Computed substitutions in a minibinder against a bacterial oxidase-domain protein

The target is a pyridoxamine 5'-phosphate oxidase N-terminal domain-containing protein from Bacteria.

Target sequence: MSDLKRRIFDVAKELQLINVATITADGKPWVRYVMAKADSDLVFRFCTSLGSRKVDHIKKTPYVHISMGVANFETAKNWLQVQASAEVSMDRKERHSFWFDELKNYFSGPDDPDYCIVIARPSRIEFGTMGSMVPEVWEAGR

Starting binder sequence: SEALARMLARQQRRYRANEGAYPEKARESVARLEAELEALAAEGRDEDDPEVERVMNRIFIILFLQFAAGIKLPGQ

Backbone model:
């Protein structure tokens, strides 16, 4: 794993609240918060409800943008801007692997028919650092 | 510590003001976790204790799934 890939993973590996933008049916941006994390291959996942607007957007136009890494002024050091293609998954393995205990308050379990996982695979990630004018760039396939 | 008690009181006031926005199961879970925090505070633990942080994080995840992420709101 390259040093940049490892540093990106360190920012994104723990479940956290992030912003994800989708493309509406008429081609406009629409953004909201989701709970998300990435794996060591830099695949990003977040959970959502199958009946949600963002799911409809992704099924029609499968591109998302993710902003993450800044929680407050005192701790902000690095952040990510992620350009990705996305898919909505009802795969049992995906849903069970992402499941965390707090979700039981909103879904009946990882097999709940409304519970789904969005899998976002980046083409490009920009890694920002406090005090730097230029982000470092990671691109898939490089 | 006194800082932990103030933080808990602030969190509880905000939660109570908005608890109608949460399903019953979430409210029951938050109540159990708040009782756990009160017990840890009674043991003299402070806000940077790993167990206090763990319990606070669980509360925040439960609340933010609905409050910020709208996990059960179709308009998100």
């Amino acid at each position: 794993m390259s040093d940049l890939k490892r540093r990106i993973f360190d920012v994104a590996k723990e479940l956290q609240l992030i912003n994800v933008a989708t493309i509406t049916a008429d081609g406009k941006p629409w953004v909201r918060y989701v709970m998300a994390k990435a794996d060591s291959d830099l695949v990003f996942r977040f959970c959502t409800s199958l009946g949600s607007r963002k799911v409809d957007h992704i099924k029609k136009t499968p591109y998302v943008h993710i902003s993450m890494g800044v929680a407050n002024f005192e701790t902000a050091k690095n952040w990510l801007q992620v350009q990705a293609s996305a898919e909505v998954s009802m795969d049992r393995k995906e849903r069970h692997s992402f499941w965390f205990d707090e979700l039981k308050n909103y879904f009946s379990g990882p097999d709940d028919p409304d519970y789904c996982i969005v899998i976002a695979r980046p083409s490009r990630i920009e890694f920002g650092t406090m005090g730097s004018m230029v982000p470092e760039v990671w691109e898939a396939g490089r | 510590s006194e800082a932990l008690a103030r933080m808990l009181a602030r969190q509880q006031r905000r939660y109570r003001a908005n608890e109608g926005a949460y399903p019953e199961k979430a409210r029951e879970s938050v109540a159990r976790l708040e009782a756990e925090l009160e017990a840890l505070a009674a043991e003299g633990r402070d806000e940077d204790d790993p167990e206090v942080e763990r319990v606070m994080n669980r509360i925040f995840i439960i609340l933010f799934l609905q409050f910020a992420a709208g996990i059960k709101l179709p308009g998100q």

Every structure and every binding outcome here is computed, not measured, and would need experiments to confirm it.

1. Would swapping the starting design, our first lead, for the E38A candidate improve the predicted hit against the target? No, the model expects a setback, and E38 stays. This residue sits in the binder's helix 2 and has no steady contact with the target, either as glutamate or as alanine. The modelled losses are elsewhere, in helix 3: L65 no longer rests against the target's M35, nor A68 against its L17. The effect therefore looks indirect, and the contacts do not show how it arises.

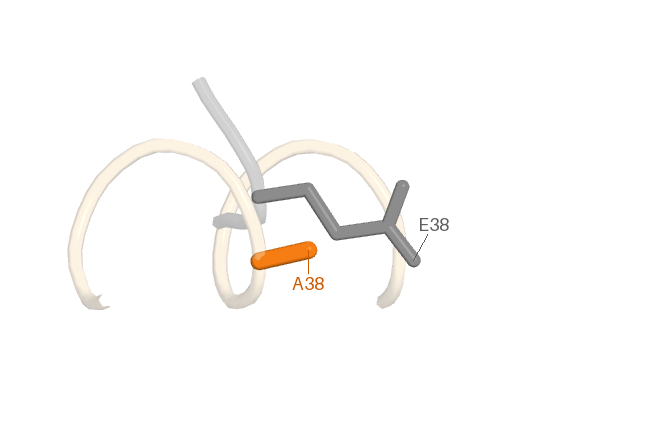
E38A, with the old side chain in gray and the new one in orange; no target residue is close enough to be drawn. Throughout, dashed lines are the polar contacts of just the one model drawn; some don't hold up in repeat predictions, and the text doesn't count them.

2. We are deciding which designs to keep, so should the candidate carrying S29N, L65E and G75A bind the target worse than the current lead? Yes, much worse by prediction, and none of the three is kept. In the lead, S29 in helix 2 hydrogen-bonds to the target's N105, L65 in helix 3 lies against M35, F100, E102, L103 and Y106, and the backbone of G75, in the end loop, hydrogen-bonds to R53. The candidate's placement is too uncertain for its new contacts to be read. A likely contributor is L65E, which puts a negative charge among greasy residues and close to the target's own acid, E102, but the three were not tested apart.

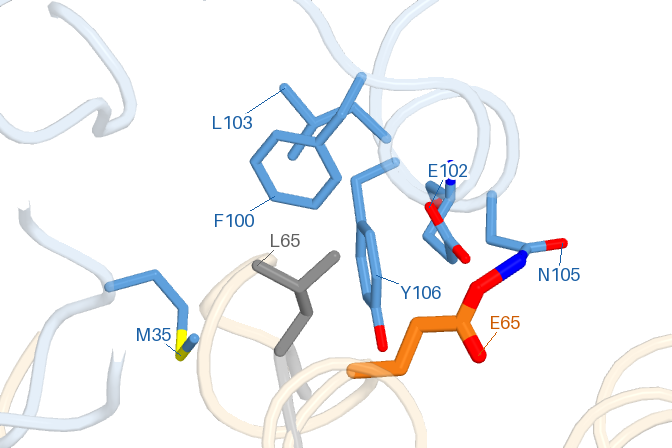
L65E, with the target's M35, F100, E102, L103, N105 and Y106.

3. How does binding shift, if at all, when I62M, A69W and Q76K go in together? It shifts sharply downward in the prediction, so the lead is unchanged. I62, in helix 3, touches the target's E102 and N105, and its backbone hydrogen-bonds to Y106. A69, near the end of that helix, makes only light contact with L17, Y33 and V34. Q76, at the chain's end, lies along R32 and has backbone hydrogen bonds to R32 and K54. The model finds no dependable way to dock the candidate. Tryptophan may simply be too large for the space at 69, though the blame cannot be divided.

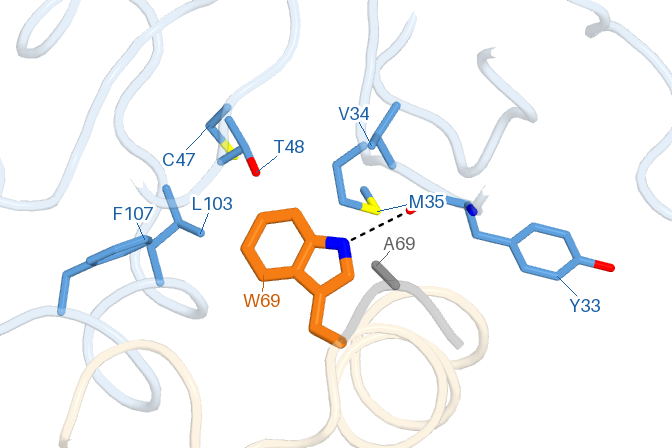
A69W, with the target's Y33, V34, M35, C47, T48, L103 and F107.

4. What is the consequence of A69L, alone, for target engagement? Probably stronger engagement, and the substitution is carried forward. The small alanine brushed L17, Y33 and V34 of the target. The leucine reaches C47, T48, L103, Y106 and F107, and its backbone hydrogen-bonds to T48 and S49. The whole binder also shifts in the model, bringing F60 against L17 and F64 against L17 and Y33, while K25 gives up a hydrogen bond to the backbone of K104. A reasonable inference is that a larger greasy side chain suits this largely nonpolar patch.

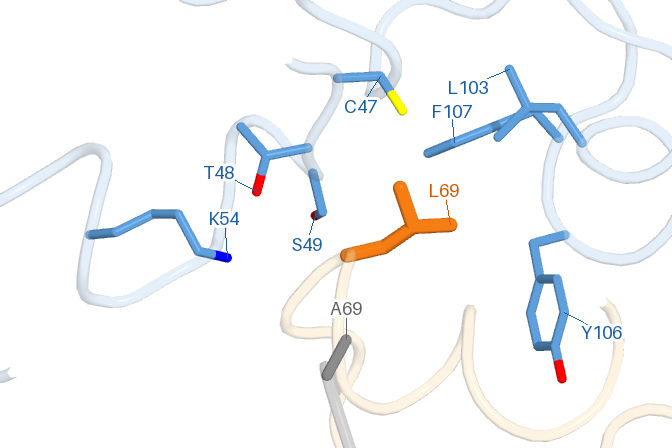
A69L, with the target's C47, T48, S49, K54, L103, Y106 and F107.

5. If leucine does well at 69, would L69F improve the predicted hit further? No, it is a severe setback by prediction, and L69 stays. The phenylalanine touches the same target residues, C47, T48, L103, Y106 and F107, but the backbone hydrogen bonds to T48 and S49 are gone. Perhaps the bulkier ring can be housed only at the expense of those bonds. Greasiness alone, then, does not seem to be enough here; size appears to matter too.

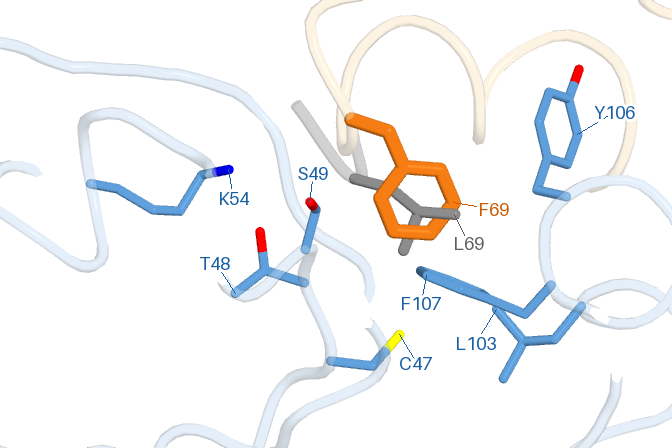
L69F, with the target's C47, T48, S49, K54, L103, Y106 and F107.

6. Should a candidate with I62T, Q66P and I71M bind worse than the current lead? No, it should bind much better, and all three substitutions are carried forward. In helix 3, T62 gives up isoleucine's contact with the target's E102 and N105 but keeps the backbone hydrogen bond to Y106. P66 still rests on Y106, as glutamine did. In the loop that follows, M71 covers Y106 and F107 just as isoleucine did. Elsewhere, K25 regains its hydrogen bond to the backbone of K104 and A26 meets Y106, while L69 loses Y106. These modest exchanges do not account for so large a predicted gain, and no one substitution can claim it.

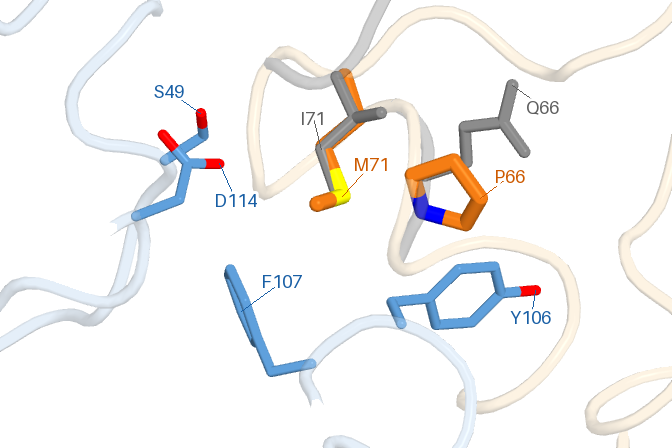
Q66P and I71M, with the target's S49, Y106, F107 and D114.

7. What happens to binding with F67Q? In the prediction, it doesn't shift, and the lead keeps F67. Although this residue is in helix 3, among neighbors that do touch the target, it has no steady contact of its own. Glutamine manages only a light touch on the target's Y33. With so little at stake on the target side, exchanging a greasy ring for a polar chain would be expected to matter little.

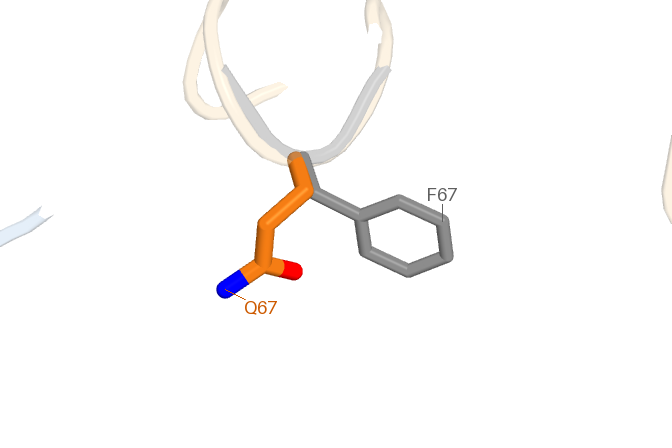
F67Q; no target residue is close enough to be drawn.

8. What should we expect for target engagement from E19P, R58K and I59L together? Probably stronger engagement, and all three join the lead. Position 19, in a loop, and position 59, in helix 3, have no steady target contact before or after. At 58, also in helix 3, lysine keeps arginine's salt bridges with the target's D101 and E102, as its positive charge would suggest. Yet K25 again loses its bond to the backbone of K104, and A26 loses N105. The contacts leave the predicted gain unexplained, and it belongs to the group.

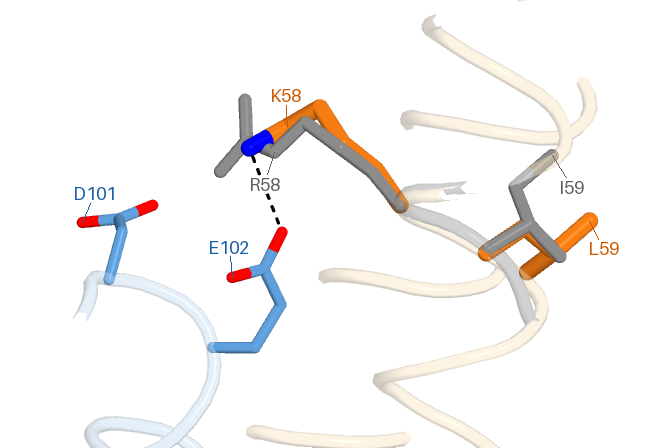
R58K and I59L, with the target's D101 and E102.

9. Would the candidate with I61V, T62N and L69E be an improvement on the current lead? No, it is predicted to be a large setback, and the lead stands. All three positions are in helix 3. V61 trades the target's M35 for L15 and F100 while keeping E102, and N62 loses the backbone hydrogen bond to Y106. E69 forms salt bridges with the target's R32, R53 and K54, but leaves C47, T48, L103 and F107 behind. The binder shifts, and S29 loses its bond to N105. New salt bridges probably do not repay the lost greasy contact, although the three changes came as a set.

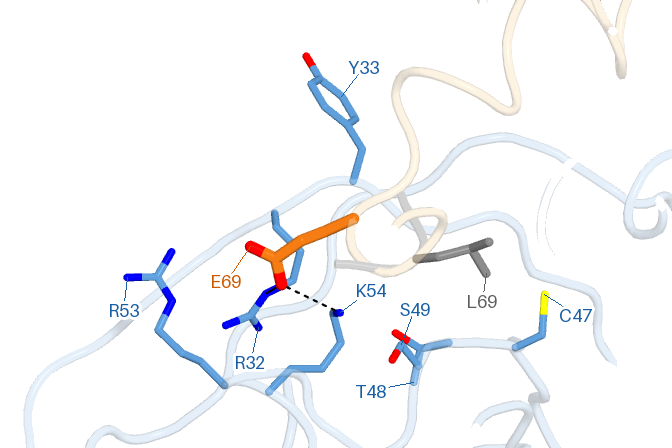
L69E, with the target's R32, Y33, C47, T48, S49, R53 and K54.

10. Should L63W, L65G and L69M, taken together, bind worse than the lead? Yes, far worse by prediction, and none is kept. All are in helix 3: L63 grazes the target's Y106, L65 lies against F100, E102, L103 and Y106, and L69 fills the patch formed by C47, T48, L103 and F107. The model cannot place this candidate reliably. Glycine has no side chain with which to replace L65's broad contact, a plausible part of the trouble, but the share of each substitution is unknown.

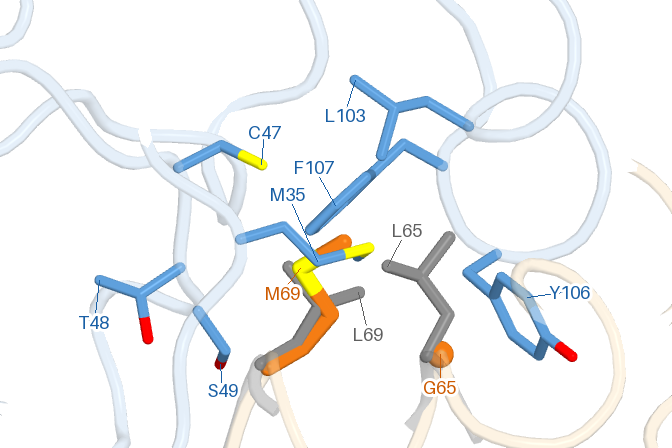
L65G and L69M, with the target's M35, C47, T48, S49, L103, Y106 and F107.

11. How does binding shift with P23F, K25L and F64R? Strongly downward in the prediction, so the lead is retained. P23, in a loop, rests on the target's Y106; K25, in helix 2, lightly meets K104 and N105; F64, in helix 3, covers L17 and Y33. No trustworthy arrangement emerges for the candidate. F64R looks costly, since it sets a charge where a greasy ring had met L17 and Y33, but it was not tried alone.

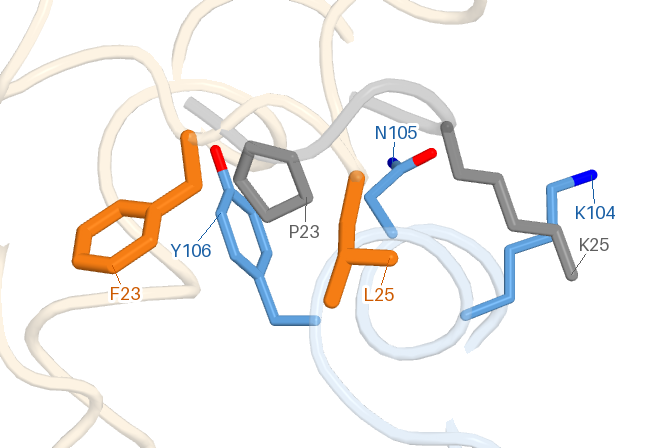
P23F and K25L, with the target's K104, N105 and Y106.

12. And A26I, I61K and F64V: what do they do to engagement? Probably weaken it greatly, and the lead does not change. Here the contacts can be read. I26, in helix 2, adds N105 to its contact with the target's Y106. In helix 3, K61 still reaches M35 and E102 and adds F100, while V64 keeps L17 but loses Y33. P23 also comes away from Y106, and A68 loses its backbone hydrogen bond to K54. The smaller, non-aromatic valine plausibly explains the loss of Y33, but not necessarily the whole decline.

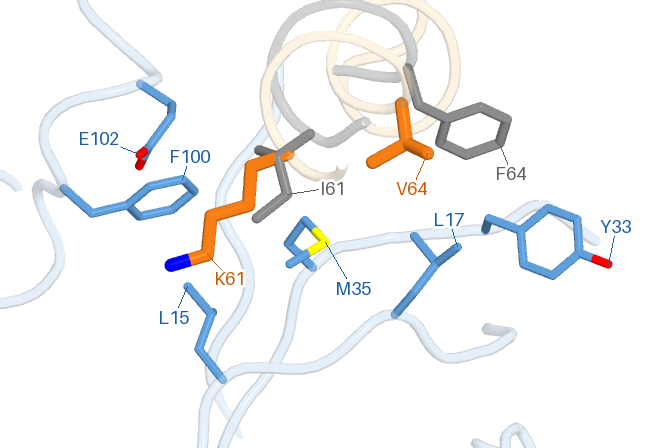
I61K and F64V, with the target's L15, L17, Y33, M35, F100 and E102.

13. Would K58D, T62K and L69M improve the predicted hit? No, they are a heavy setback, and none is adopted. In the lead, K58 forms salt bridges with the target's D101 and E102, the backbone of T62 hydrogen-bonds to Y106, and L69 occupies its greasy patch. The candidate's pose is too unsure to interpret. K58D would set a negative charge facing two others, so repulsion is a fair suspicion, with the other two changes still in play.

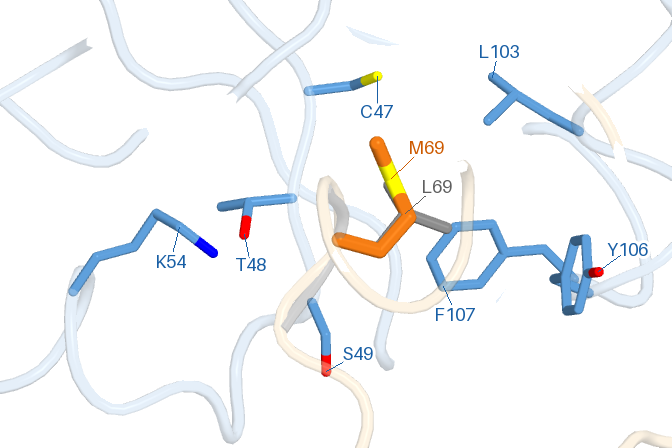
L69M, with the target's C47, T48, S49, K54, L103, Y106 and F107.

14. Should P23R, F64N and A68H together bind worse than the current lead? Yes, much worse by prediction, and the lead carries on unchanged. P23 rests on the target's Y106, F64 on L17 and Y33, and the backbone of A68, in helix 3, hydrogen-bonds to K54. The model again gives no pose worth reading. Polar asparagine is a poor stand-in for phenylalanine's greasy contact, which may contribute, but the trio cannot be separated.

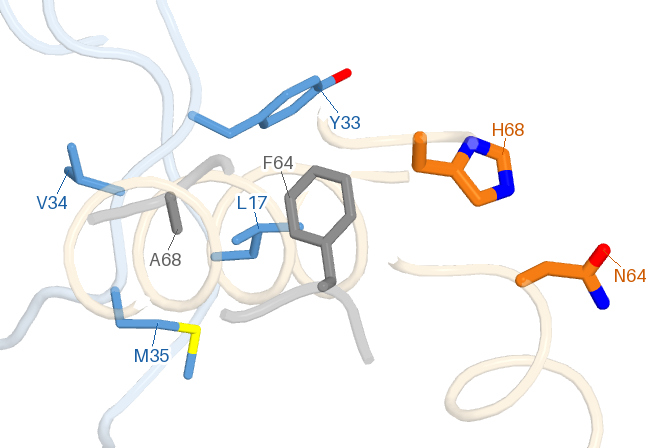
F64N and A68H, with the target's L17, Y33, V34 and M35.

15. How might binding move with P23I, K25Q and P66E? Steeply downward, the prediction says, and all three are dropped. P23 and P66 both rest on the target's Y106, one from a loop and the other from helix 3, while K25 lightly meets K104 and N105. The candidate has no settled placement in the model. P66E may hurt by putting a charge where a compact nonpolar residue had met the tyrosine ring, though that remains a guess within a group.

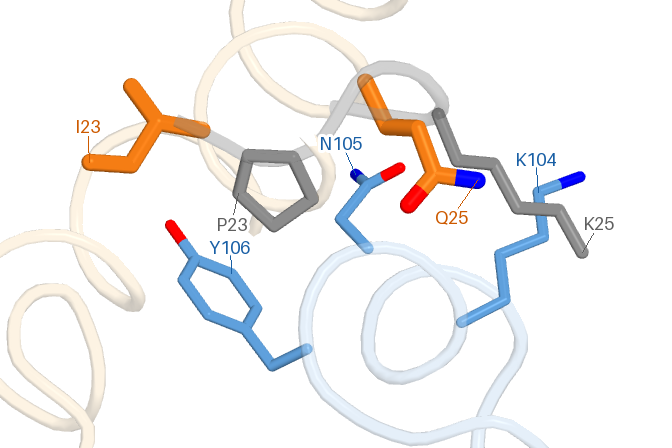
P23I and K25Q, with the target's K104, N105 and Y106.

16. Finally, what follows from T62I, which restores the starting residue at 62? Probably no change in engagement, and the lead keeps T62. Isoleucine regains contact with the target's E102 and N105, and the backbone hydrogen bond to Y106 survives. The added contact brings no predicted benefit, perhaps because a greasy side chain gains little beside a charged residue and a polar one.

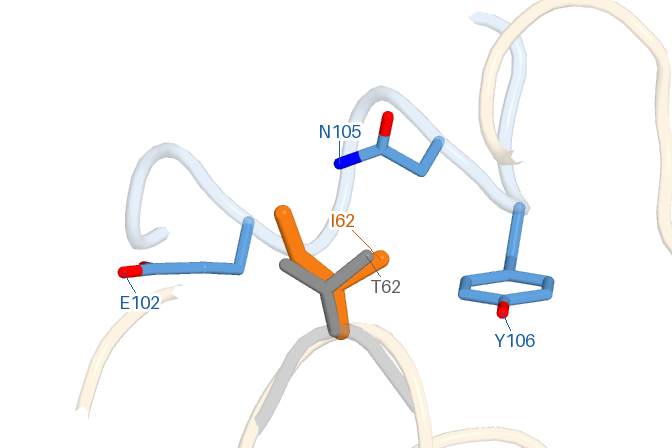
T62I, with the target's E102, N105 and Y106.

The best design overall is therefore the lead from the eighth question, with E19P, R58K, I59L, I62T, Q66P, A69L and I71M. It is predicted to bind far better than the starting design.

Final binder sequence: SEALARMLARQQRRYRANPGAYPEKARESVARLEAELEALAAEGRDEDDPEVERVMNKLFITLFLPFALGMKLPGQ

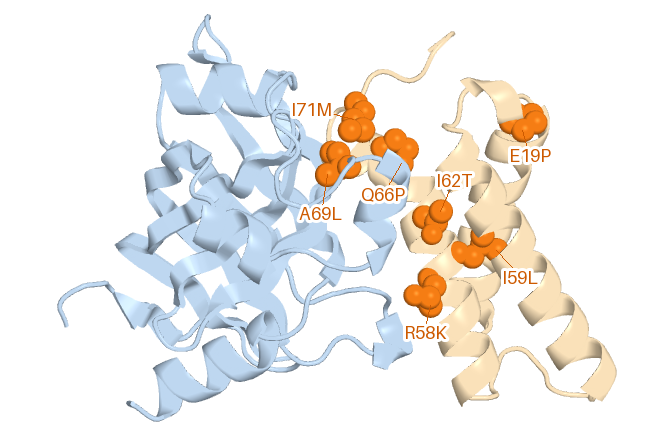
The whole final complex, with the target in pale blue, the binder in pale orange and the side chains that differ from the start as orange spheres.

What, then, does this target want from a binder? The clearest answer is at 69, where the predictions favor leucine: alanine and phenylalanine each did worse in single swaps. Glutamate and methionine appeared there only in failing groups. The target's patch of C47, T48, L103 and F107 seems to call for a greasy side chain of middling size.

Around it, the predictions favor keeping F64 against the target's L17 and Y33, and L65 against F100, L103 and Y106. Every group that altered either one fell sharply, though never in isolation. P23 deserves the same caution. At 66 and 71, proline and methionine sit well against Y106, and F107 too in the case of 71, but their gain was shared.

At 58, a positive charge suits the target's D101 and E102; arginine and lysine both keep the salt bridges, and aspartate is best avoided. Position 62 accepts threonine or isoleucine about equally, with its backbone bond to Y106 kept in both. Position 67 looks free to vary, whereas E38 is worth keeping despite touching nothing. Above all, the predictions warn against placing charge in the greasy parts of this interface, even where it finds a salt bridge.